User: Which surface of the target does this antibody Fv cover? The target is a response regulator receiver domain-containing protein from Hyphomicrobiales.

Target sequence: MRILVVEDDPLIREFVVDALREEGHQVIHAADGEEALAWCKRKVAEVLVTDVKLPGKIDGWQIAEQCREHDPRLPVIYATGFSPVTPRPVAGSLVLQKPYHPDQVVAAIREMTGRKR

Starting Fv: VH: QVQLVQSGAEVKETGESLNISCKVSGNPSLGRSISWVRQMPGNGLEWMGRIRPYFGSPNYRPSFQGHVTISADKSTSTAYLQWRSLKASDTAMYYCARANYAKIDGSDFPAGLAIWGQGTMVTVSS VL: EIVMTQSPLTLPVTPGAPASISCRSSQSLLLSFGNSLLDWYLQKPGQSPQLLIYLASNRFSGVPDRFSGSGSGTDFTLKISRVEAEDVGVYYCMQFLGGRDFGQGTRLEIK

Backbone model:
């Protein structure tokens, strides 16, 4: 599947990208919310994996909400750590608590997309 | 340039413990998985499980869960396959294998067991 | 677990002749955007397995162009346009949609 990964930490991004590619996925990555939203407008991603806290003014909650405006059924997986903002996950999403194993992202994608026709 | 170098052949008796190794040489990515593959004499390949050395939590094929232990030492870039009590049916060739991501030349190289160790023959006599 | 069934299990071939190996999965290996999660491997006598084809149809680096993969979903084929002596060995398909499962292997032999 084509996966949009939004993660600003280069090392965490590398680990997640590696795990997804090992499962045959194509990965598009973004380091911030502005880059992520640009990809969502192109409607090329089938799954969104996003860190909640990101540099700039756009967080992972907002990224998911706005990407769902373009693709209402987009599967969403959040990676969250400590955040002062009240969680507001989009419907049917999954939330992974940091620290997480990148294979948890692989398993979450399998669960969310394996149930869809 | 990345190579997988396995420990040498083992001749053991039923009930003994064993730990065989697979060292990643070159500039290894510790987040990439190392798989273990069994080949019993005269038989095909069986994927046993995998581990990402940086994280240390293995994934097993269900039929191997509880029968072997897959572990890693990230400081030495080494994966291990361990038995607490060998059975004669553990006689096999054991390979480690890893995906290769070709970021060189702009090729996006998705999953595939592109890099294989030389194999470790384990012989268990009763 | 996805059952991978290869045919034939033994394939005797005259040097220079074409060869075709079939692999069938118990469920579809197709992801969106047309990718099927199937690889082909060759194990030459006395050697470790080597990757030939990834994602059903892509030749791995250094693999001669006489090897080609095709198929999608549940039915896959590996073809060798002109078999050479160095092609002798056992060919395996492997699915990686859920876990990893190899086919039984197809032993290619020279007549």
């Amino acid at each position: 599947m084509r996966i949009l990964v939004v993660e600003d930490d280069p090392l965490i991004r590398e680990f997640v990208v590696d795990a997804l590619r090992e499962e045959g996925h194509q990965v598009i990555h973004a380091a911030d919310g502005e880059e992520a939203l640009a990809w969502c407008k192109r409607k090329v991603a089938e799954v969104l994996v996003t860190d909640v806290k990101l540099p700039g003014k756009i967080d992972g909650w907002q990224i998911a909400e706005q990407c769902r405006e373009h693709d209402p059924r987009l599967p969403v997986i959040y990676a969250t750590g400590f955040s002062p903002v009240t969680p507001r996950p989009v419907a049917g999403s999954l939330v992974l608590q940091k620290p997480y194993h990148p294979d948890q992202v692989v398993a979450a994608i399998r669960e969310m997309t394996g149930r869809k026709r | 340039q990345v190579q997988l170098v396995q420990s040498g052949a083992e001749v053991k008796e039923t009930g003994e413990s064993l730990n065989i190794s697979c060292k990643v040489s070159g500039n290894p990515s510790l987040g990439r998985s190392i798989s273990w593959v069994r080949q019993m004499p005269g038989n095909g390949l069986e994927w046993m499980g995998r581990i990402r050395p940086y994280f240390g939590s293995p994934n097993y094929r269900p039929s191997f869960q509880g029968h072997v232990t897959i572990s890693a030492d990230k400081s030495t870039s080494t994966a291990y396959l361990q038995w607490r009590s060998l059975k004669a049916s553990d006689t096999a060739m054991y390979y480690c294998a890893r995906a290769n991501y070709a970021k060189i030349d702009g090729s996006d190289f998705p999953a595939g067991l592109a890099i294989w160790g030389q194999g470790t023959m384990v012989t268990v006599s009763s | 677990e996805i059952v991978m069934t290869q045919s034939p299990l033994t394939l005797p071939v005259t040097p220079g002749a074409p060869a075709s190996i079939s692999c069938r999965s118990s469920q579809s290996l197709l992801l969106s955007f047309g990718n099927s999660l199937l690889d082909w491997y060759l194990q030459k006598p006395g050697q470790s397995p080597q990757l030939l084809i990834y994602l059903a149809s892509n030749r791995f680096s250094g693999v001669p162009d006489r090897f080609s993969g095709s198929g999608s979903g549940t039915d896959f084929t590996l073809k060798i346009s002109r078999v050479e002596a160095e092609d002798v060995g056992v060919y395996y398909c492997m699915q990686f949609l859920g876990g990893r499962d190899f086919g039984q292997g197809t032993r290619l032999e020279i007549k």

Reply: It covers a largely acidic, helical face carrying F15, D18, R21, E22 and E23, along with the neighbouring H101, P102 and D103. All structures and binding outcomes here come from computation, not measurement. Target residues have no prefix, while binder residues take H: or L: and are numbered sequentially along the heavy or light chain.

User: What do H:F55Y and H:D108P do to this starting template?

Reply: They are predicted to be strongly deleterious. H:F55 in CDR-H2 rests against F15, H101 and P102, and H:D108 in CDR-H3 forms a salt bridge with R21. A hydroxyl may fit that ring-lined patch poorly, and proline removes the charge, but the design has no reliable pose to check.

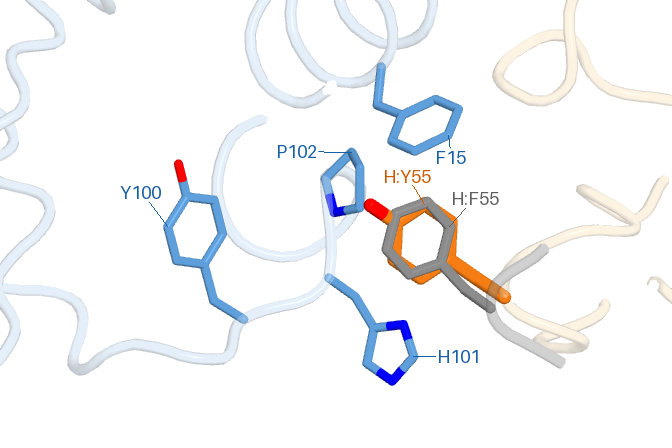
H:F55Y near F15, H101 and P102, with the old side chain gray, the new one orange and target residues blue. In every panel, a dashed line is a polar contact in that particular model; the description keeps to bonds found in a majority of the models.

User: What about H:R52H with L:N35Q?

Reply: This design is predicted to bind far more weakly. H:R52 in CDR-H2 forms salt bridges with E22 and D103, whereas L:N35 in CDR-L1 only grazes G24 and Q26. The new pose is uncertain, but a shorter, mostly uncharged histidine probably cannot bridge those acids.

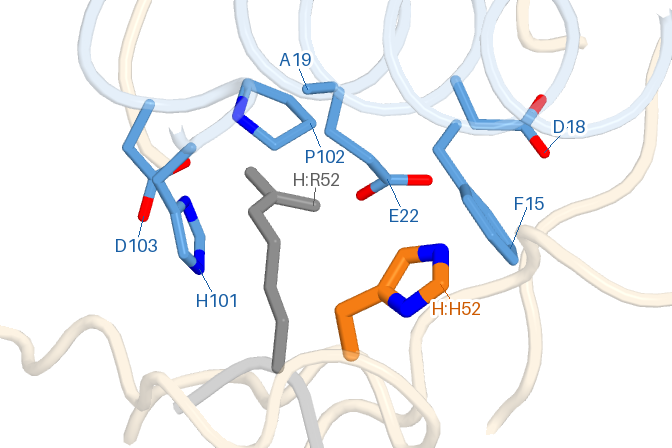
H:R52H near A19, E22, H101 and D103.

User: And H:A99P with L:L97G?

Reply: The pair is predicted to be beneficial, and this design becomes the template. In CDR-H3, H:A99 hardly reaches E22, while proline packs against it and may stiffen the loop. In CDR-L3, glycine keeps the leucine's faint contact with R110 and also brushes K116. Either mutation could supply the gain.

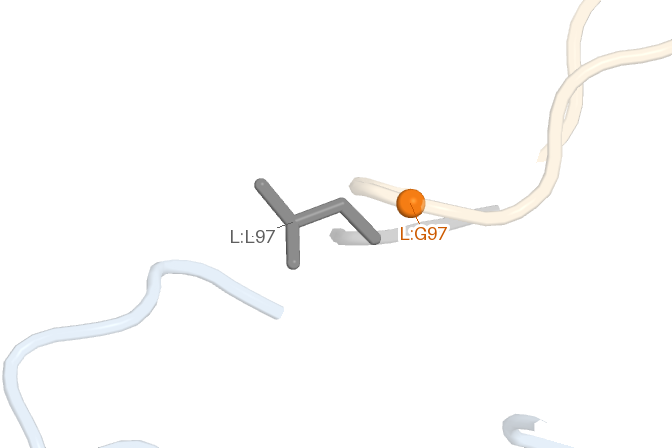
L:L97G, with no target residue near enough to draw.

User: How do H:G31S and H:F55Y fare together?

Reply: They are predicted to be highly deleterious. Where glycine in CDR-H1 only skims F15, serine packs against it and hydrogen-bonds to E14 and D18. Tyrosine keeps the phenylalanine's partners, but H:R32 loses packing against D18, as does H:R52 against H101. The contacts hardly explain so large a drop, though H:F55Y is suspect because it recurs in a poor design.

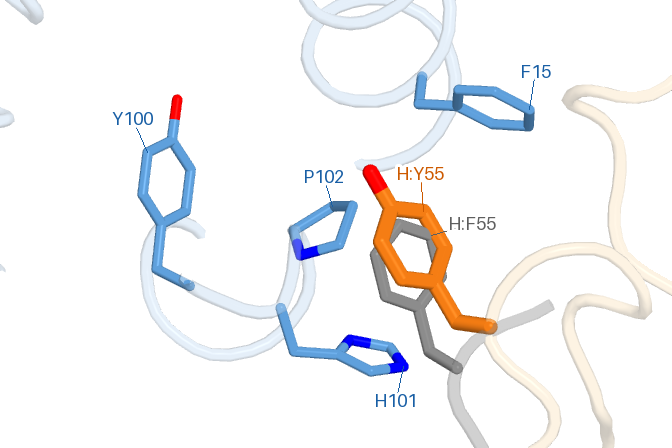
H:F55Y beside F15, Y100, H101 and P102.

User: What happens with H:F109R and L:L31Y?

Reply: The Fv is predicted to bind more weakly. H:F109 in CDR-H3 lies against R21, while arginine lies against Q26, perhaps avoiding a like charge. L:L31 in CDR-L1 nestles against M1, H25 and R115, whereas tyrosine makes only glancing contacts. The salt bridge from H:R32 to D18 also disappears, which may contribute.

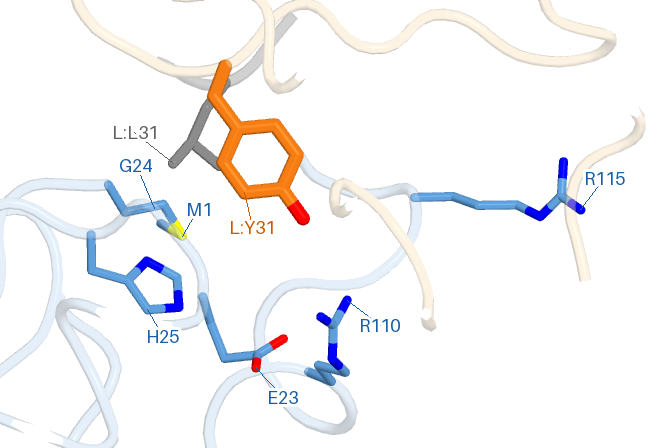
L:L31Y near M1, E23, H25 and R115.

User: How about H:Y101F and L:L37K?

Reply: These are predicted to be deleterious. Both original residues touch the target only lightly in the template. Phenylalanine in CDR-H3 now packs against D18, R21 and E22, and lysine in CDR-L1 hydrogen-bonds to the E23 backbone. However, light-chain packing against M1 and E46 is lost, and covering acids with a nonpolar ring may be costly.

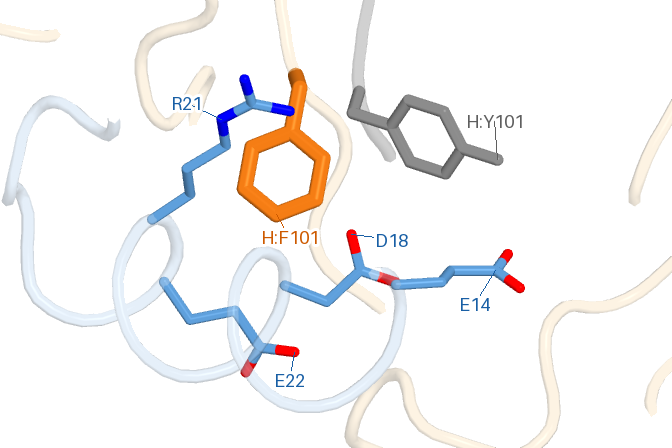
H:Y101F beside D18, R21 and E22.

User: What follows from L:L30W with L:L31R?

Reply: The combination is predicted to be neutral, so the template stays. L:L30 loses its backbone hydrogen bond to R115, L:L31 loses its packing, and neither replacement holds a steady contact. This suggests those CDR-L1 contacts matter little, and that losing them does not by itself explain the L:L31Y design.

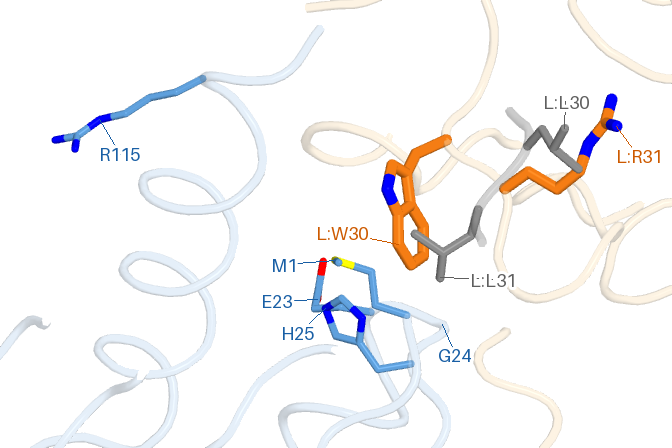
L:L30W and L:L31R near M1, H25 and R115.

User: And H:G31L with H:I104A?

Reply: This design is predicted to bind much more weakly. Leucine, like glycine, merely brushes F15, and alanine in CDR-H3 gives up a faint contact with R21. H:R32 gains a salt bridge to E14, while H:S33 loses its backbone hydrogen bond to E22. The bulky leucine may be displacing CDR-H1.

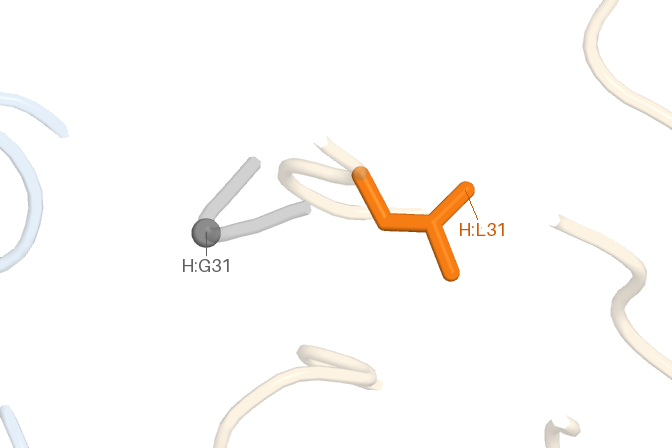
H:G31L, with the old binder laid onto the new pose and no target residue close enough to draw.

User: What do L:L37P and L:F96L do?

Reply: They are predicted to be severely deleterious. In the template, L:F96 in CDR-L3 presses against E23, and L:L37 skims E23 and G24. No dependable pose emerges, so loop distortion by proline and loss of the ring's broad surface are only possibilities.

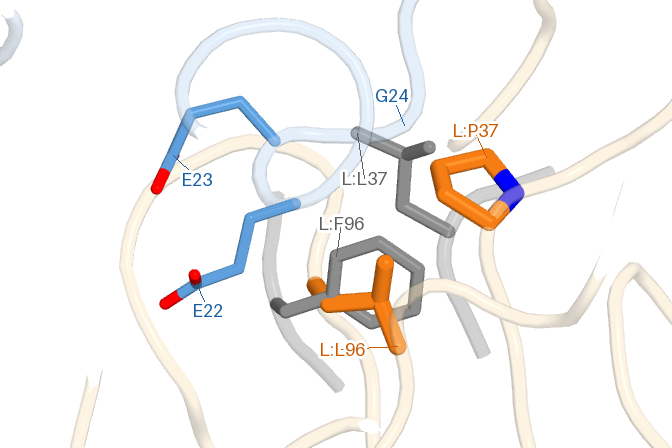
L:L37P and L:F96L near E22, E23 and G24.

User: What about H:Y54R with H:D105Q?

Reply: Binding is predicted to be far weaker. H:Y54 in CDR-H2 packs against F15, while H:D105 in CDR-H3 has no lasting target contact. The new arrangement is uncertain, but arginine plausibly covers that hydrophobic ring less well than tyrosine.

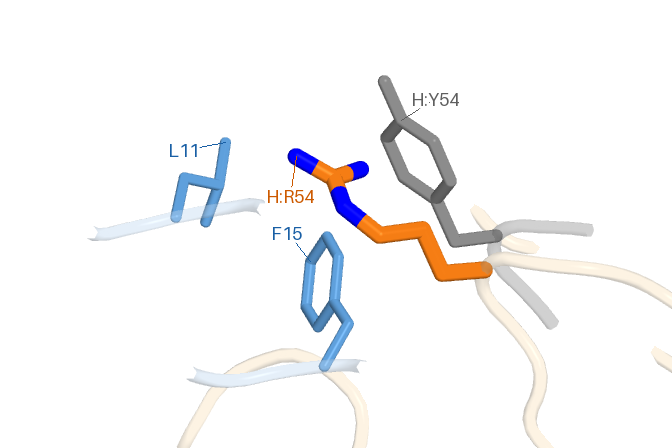
H:Y54R near L11 and F15.

User: How do H:R52D and H:F109E fare?

Reply: They are predicted to be strongly deleterious. Aspartate replaces the arginine that bridges E22 and D103, and glutamate replaces the ring against R21. Repulsion between acids is plausible, although no trustworthy pose shows it. As with H:R52H, the result fits a need for a long, positive side chain there.

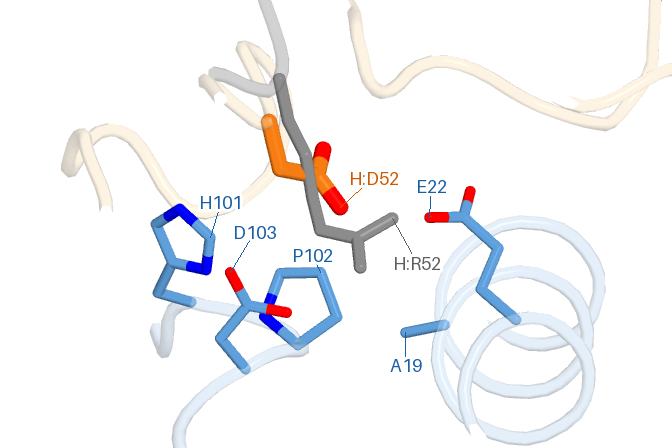
H:R52D near E22 and D103, with the variant laid onto the earlier design's pose.

User: And L:S32R with L:F33L?

Reply: This CDR-L1 design is predicted to bind more weakly. Serine hydrogen-bonds to E46, whereas arginine only grazes M1, E46 and T113. Leucine preserves the phenylalanine's packing against R2 and E46. The lost hydrogen bond may therefore be the cost: an opposite charge does not guarantee a salt bridge.

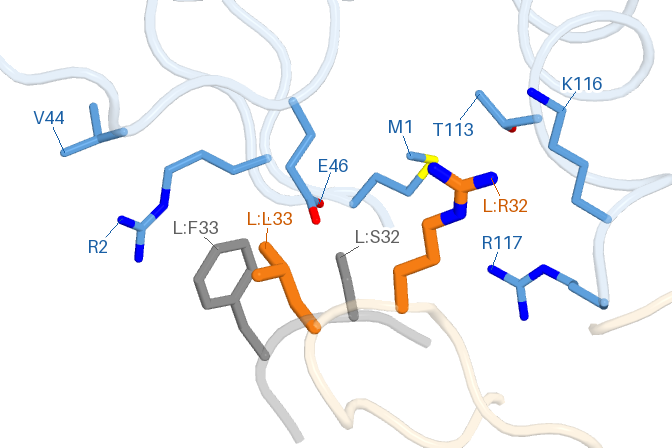
L:S32R and L:F33L near M1, R2, E46 and T113.

User: What happens with H:G31S and H:P110M?

Reply: The design is predicted to bind more tightly and becomes the template. Serine turns glycine's faint contact into packing against F15 and D18, with a hydrogen bond to D18. H:P110 in CDR-H3 has no steady contact, but the long, flexible methionine lies across D18, R21 and E22. Nearby, H:S107 gains a hydrogen bond to Q26, and the H:D108 backbone gains one to R21. Both mutations may contribute, and the tolerance of H:G31S here deepens the suspicion of H:F55Y.

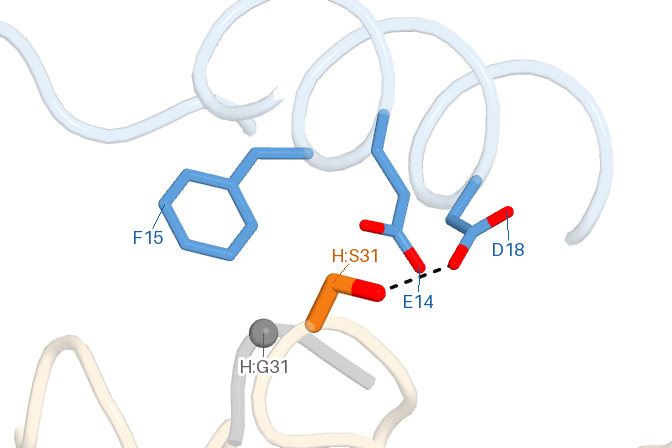
H:G31S beside E14, F15 and D18.

User: How about H:L30I with L:G98D?

Reply: They are predicted to be neutral and are not kept. Isoleucine in CDR-H1 packs against F15, which leucine only brushes, and H:S31 adds a hydrogen bond to E14. Aspartate in CDR-L3 skims R110 and R115, where glycine has no stable contact. These additions apparently bring little net gain.

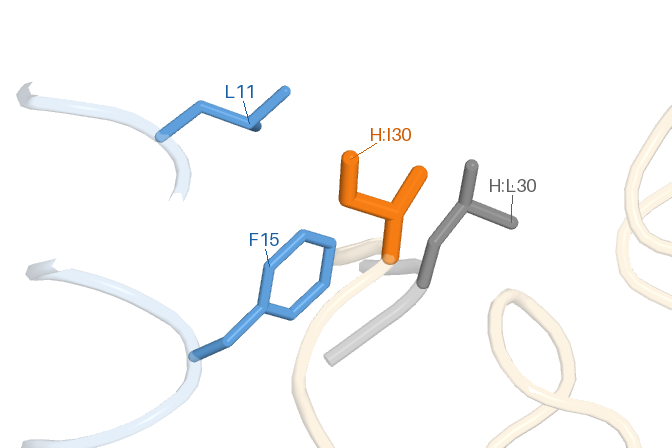
H:L30I near L11 and F15.

User: And H:G112Q with L:F33D?

Reply: Binding is predicted to be essentially unchanged, so the template stands. Neither original residue contacts the target steadily in this template. Glutamine in CDR-H3 hydrogen-bonds to the E22 backbone and aspartate grazes M1 and Q26, while L:L31 loses packing against G24. The effects may be small or may cancel.

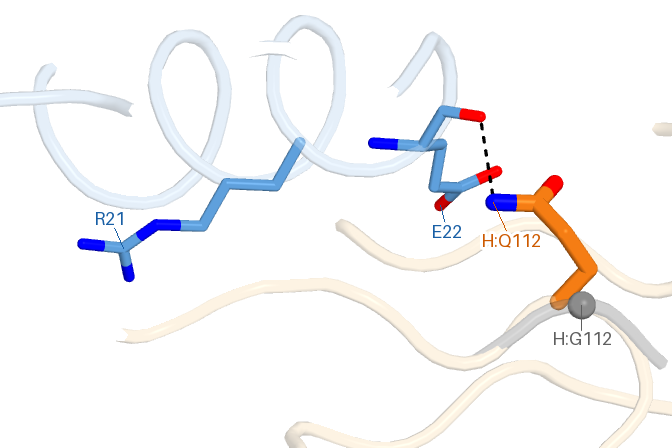
H:G112Q near R21 and E22.

User: Which design is best overall?

Reply: The template carrying H:G31S, H:A99P, H:P110M and L:L97G is predicted to bind far more tightly than the start, with a confidently modelled interface.

Its sequence: VH: QVQLVQSGAEVKETGESLNISCKVSGNPSLSRSISWVRQMPGNGLEWMGRIRPYFGSPNYRPSFQGHVTISADKSTSTAYLQWRSLKASDTAMYYCARPNYAKIDGSDFMAGLAIWGQGTMVTVSS VL: EIVMTQSPLTLPVTPGAPASISCRSSQSLLLSFGNSLLDWYLQKPGQSPQLLIYLASNRFSGVPDRFSGSGSGTDFTLKISRVEAEDVGVYYCMQFGGGRDFGQGTRLEIK

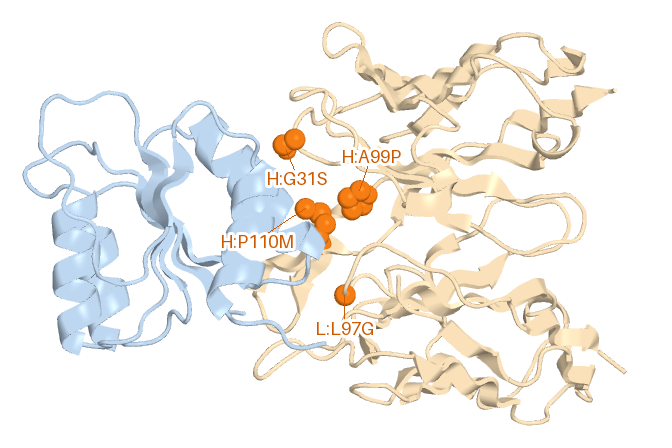
The final complex, with the target pale blue, the binder pale orange and side chains that differ from the start as orange spheres.

User: What does this target want from a binder?

Reply: The predictions favor arginines facing its acids: H:R32 at D18, H:R50 at E22 and E23, H:R52 at E22 and D103, and L:R100 at E23. Of these, only H:R52 is probed by mutation. They also favor aromatic rings, with H:Y54 and H:F55 over F15 and L:F96 against E23. Small hydrogen-bonding side chains suit the sites of H:S31, H:S33 and L:S32, while H:P99 and H:M110 add nonpolar packing around E22.

Because the mutations come in pairs, individual preferences remain inferences. The predictions argue against removing the charge of H:R52, adding a hydroxyl to H:F55, making H:Y54 charged, or putting bulky residues in place of H:S31 or L:S32. They tolerate some variation at L:L30, L:L31 and L:F33, but favor preserving the charge pairing and close packing along the helix from F15 to E23.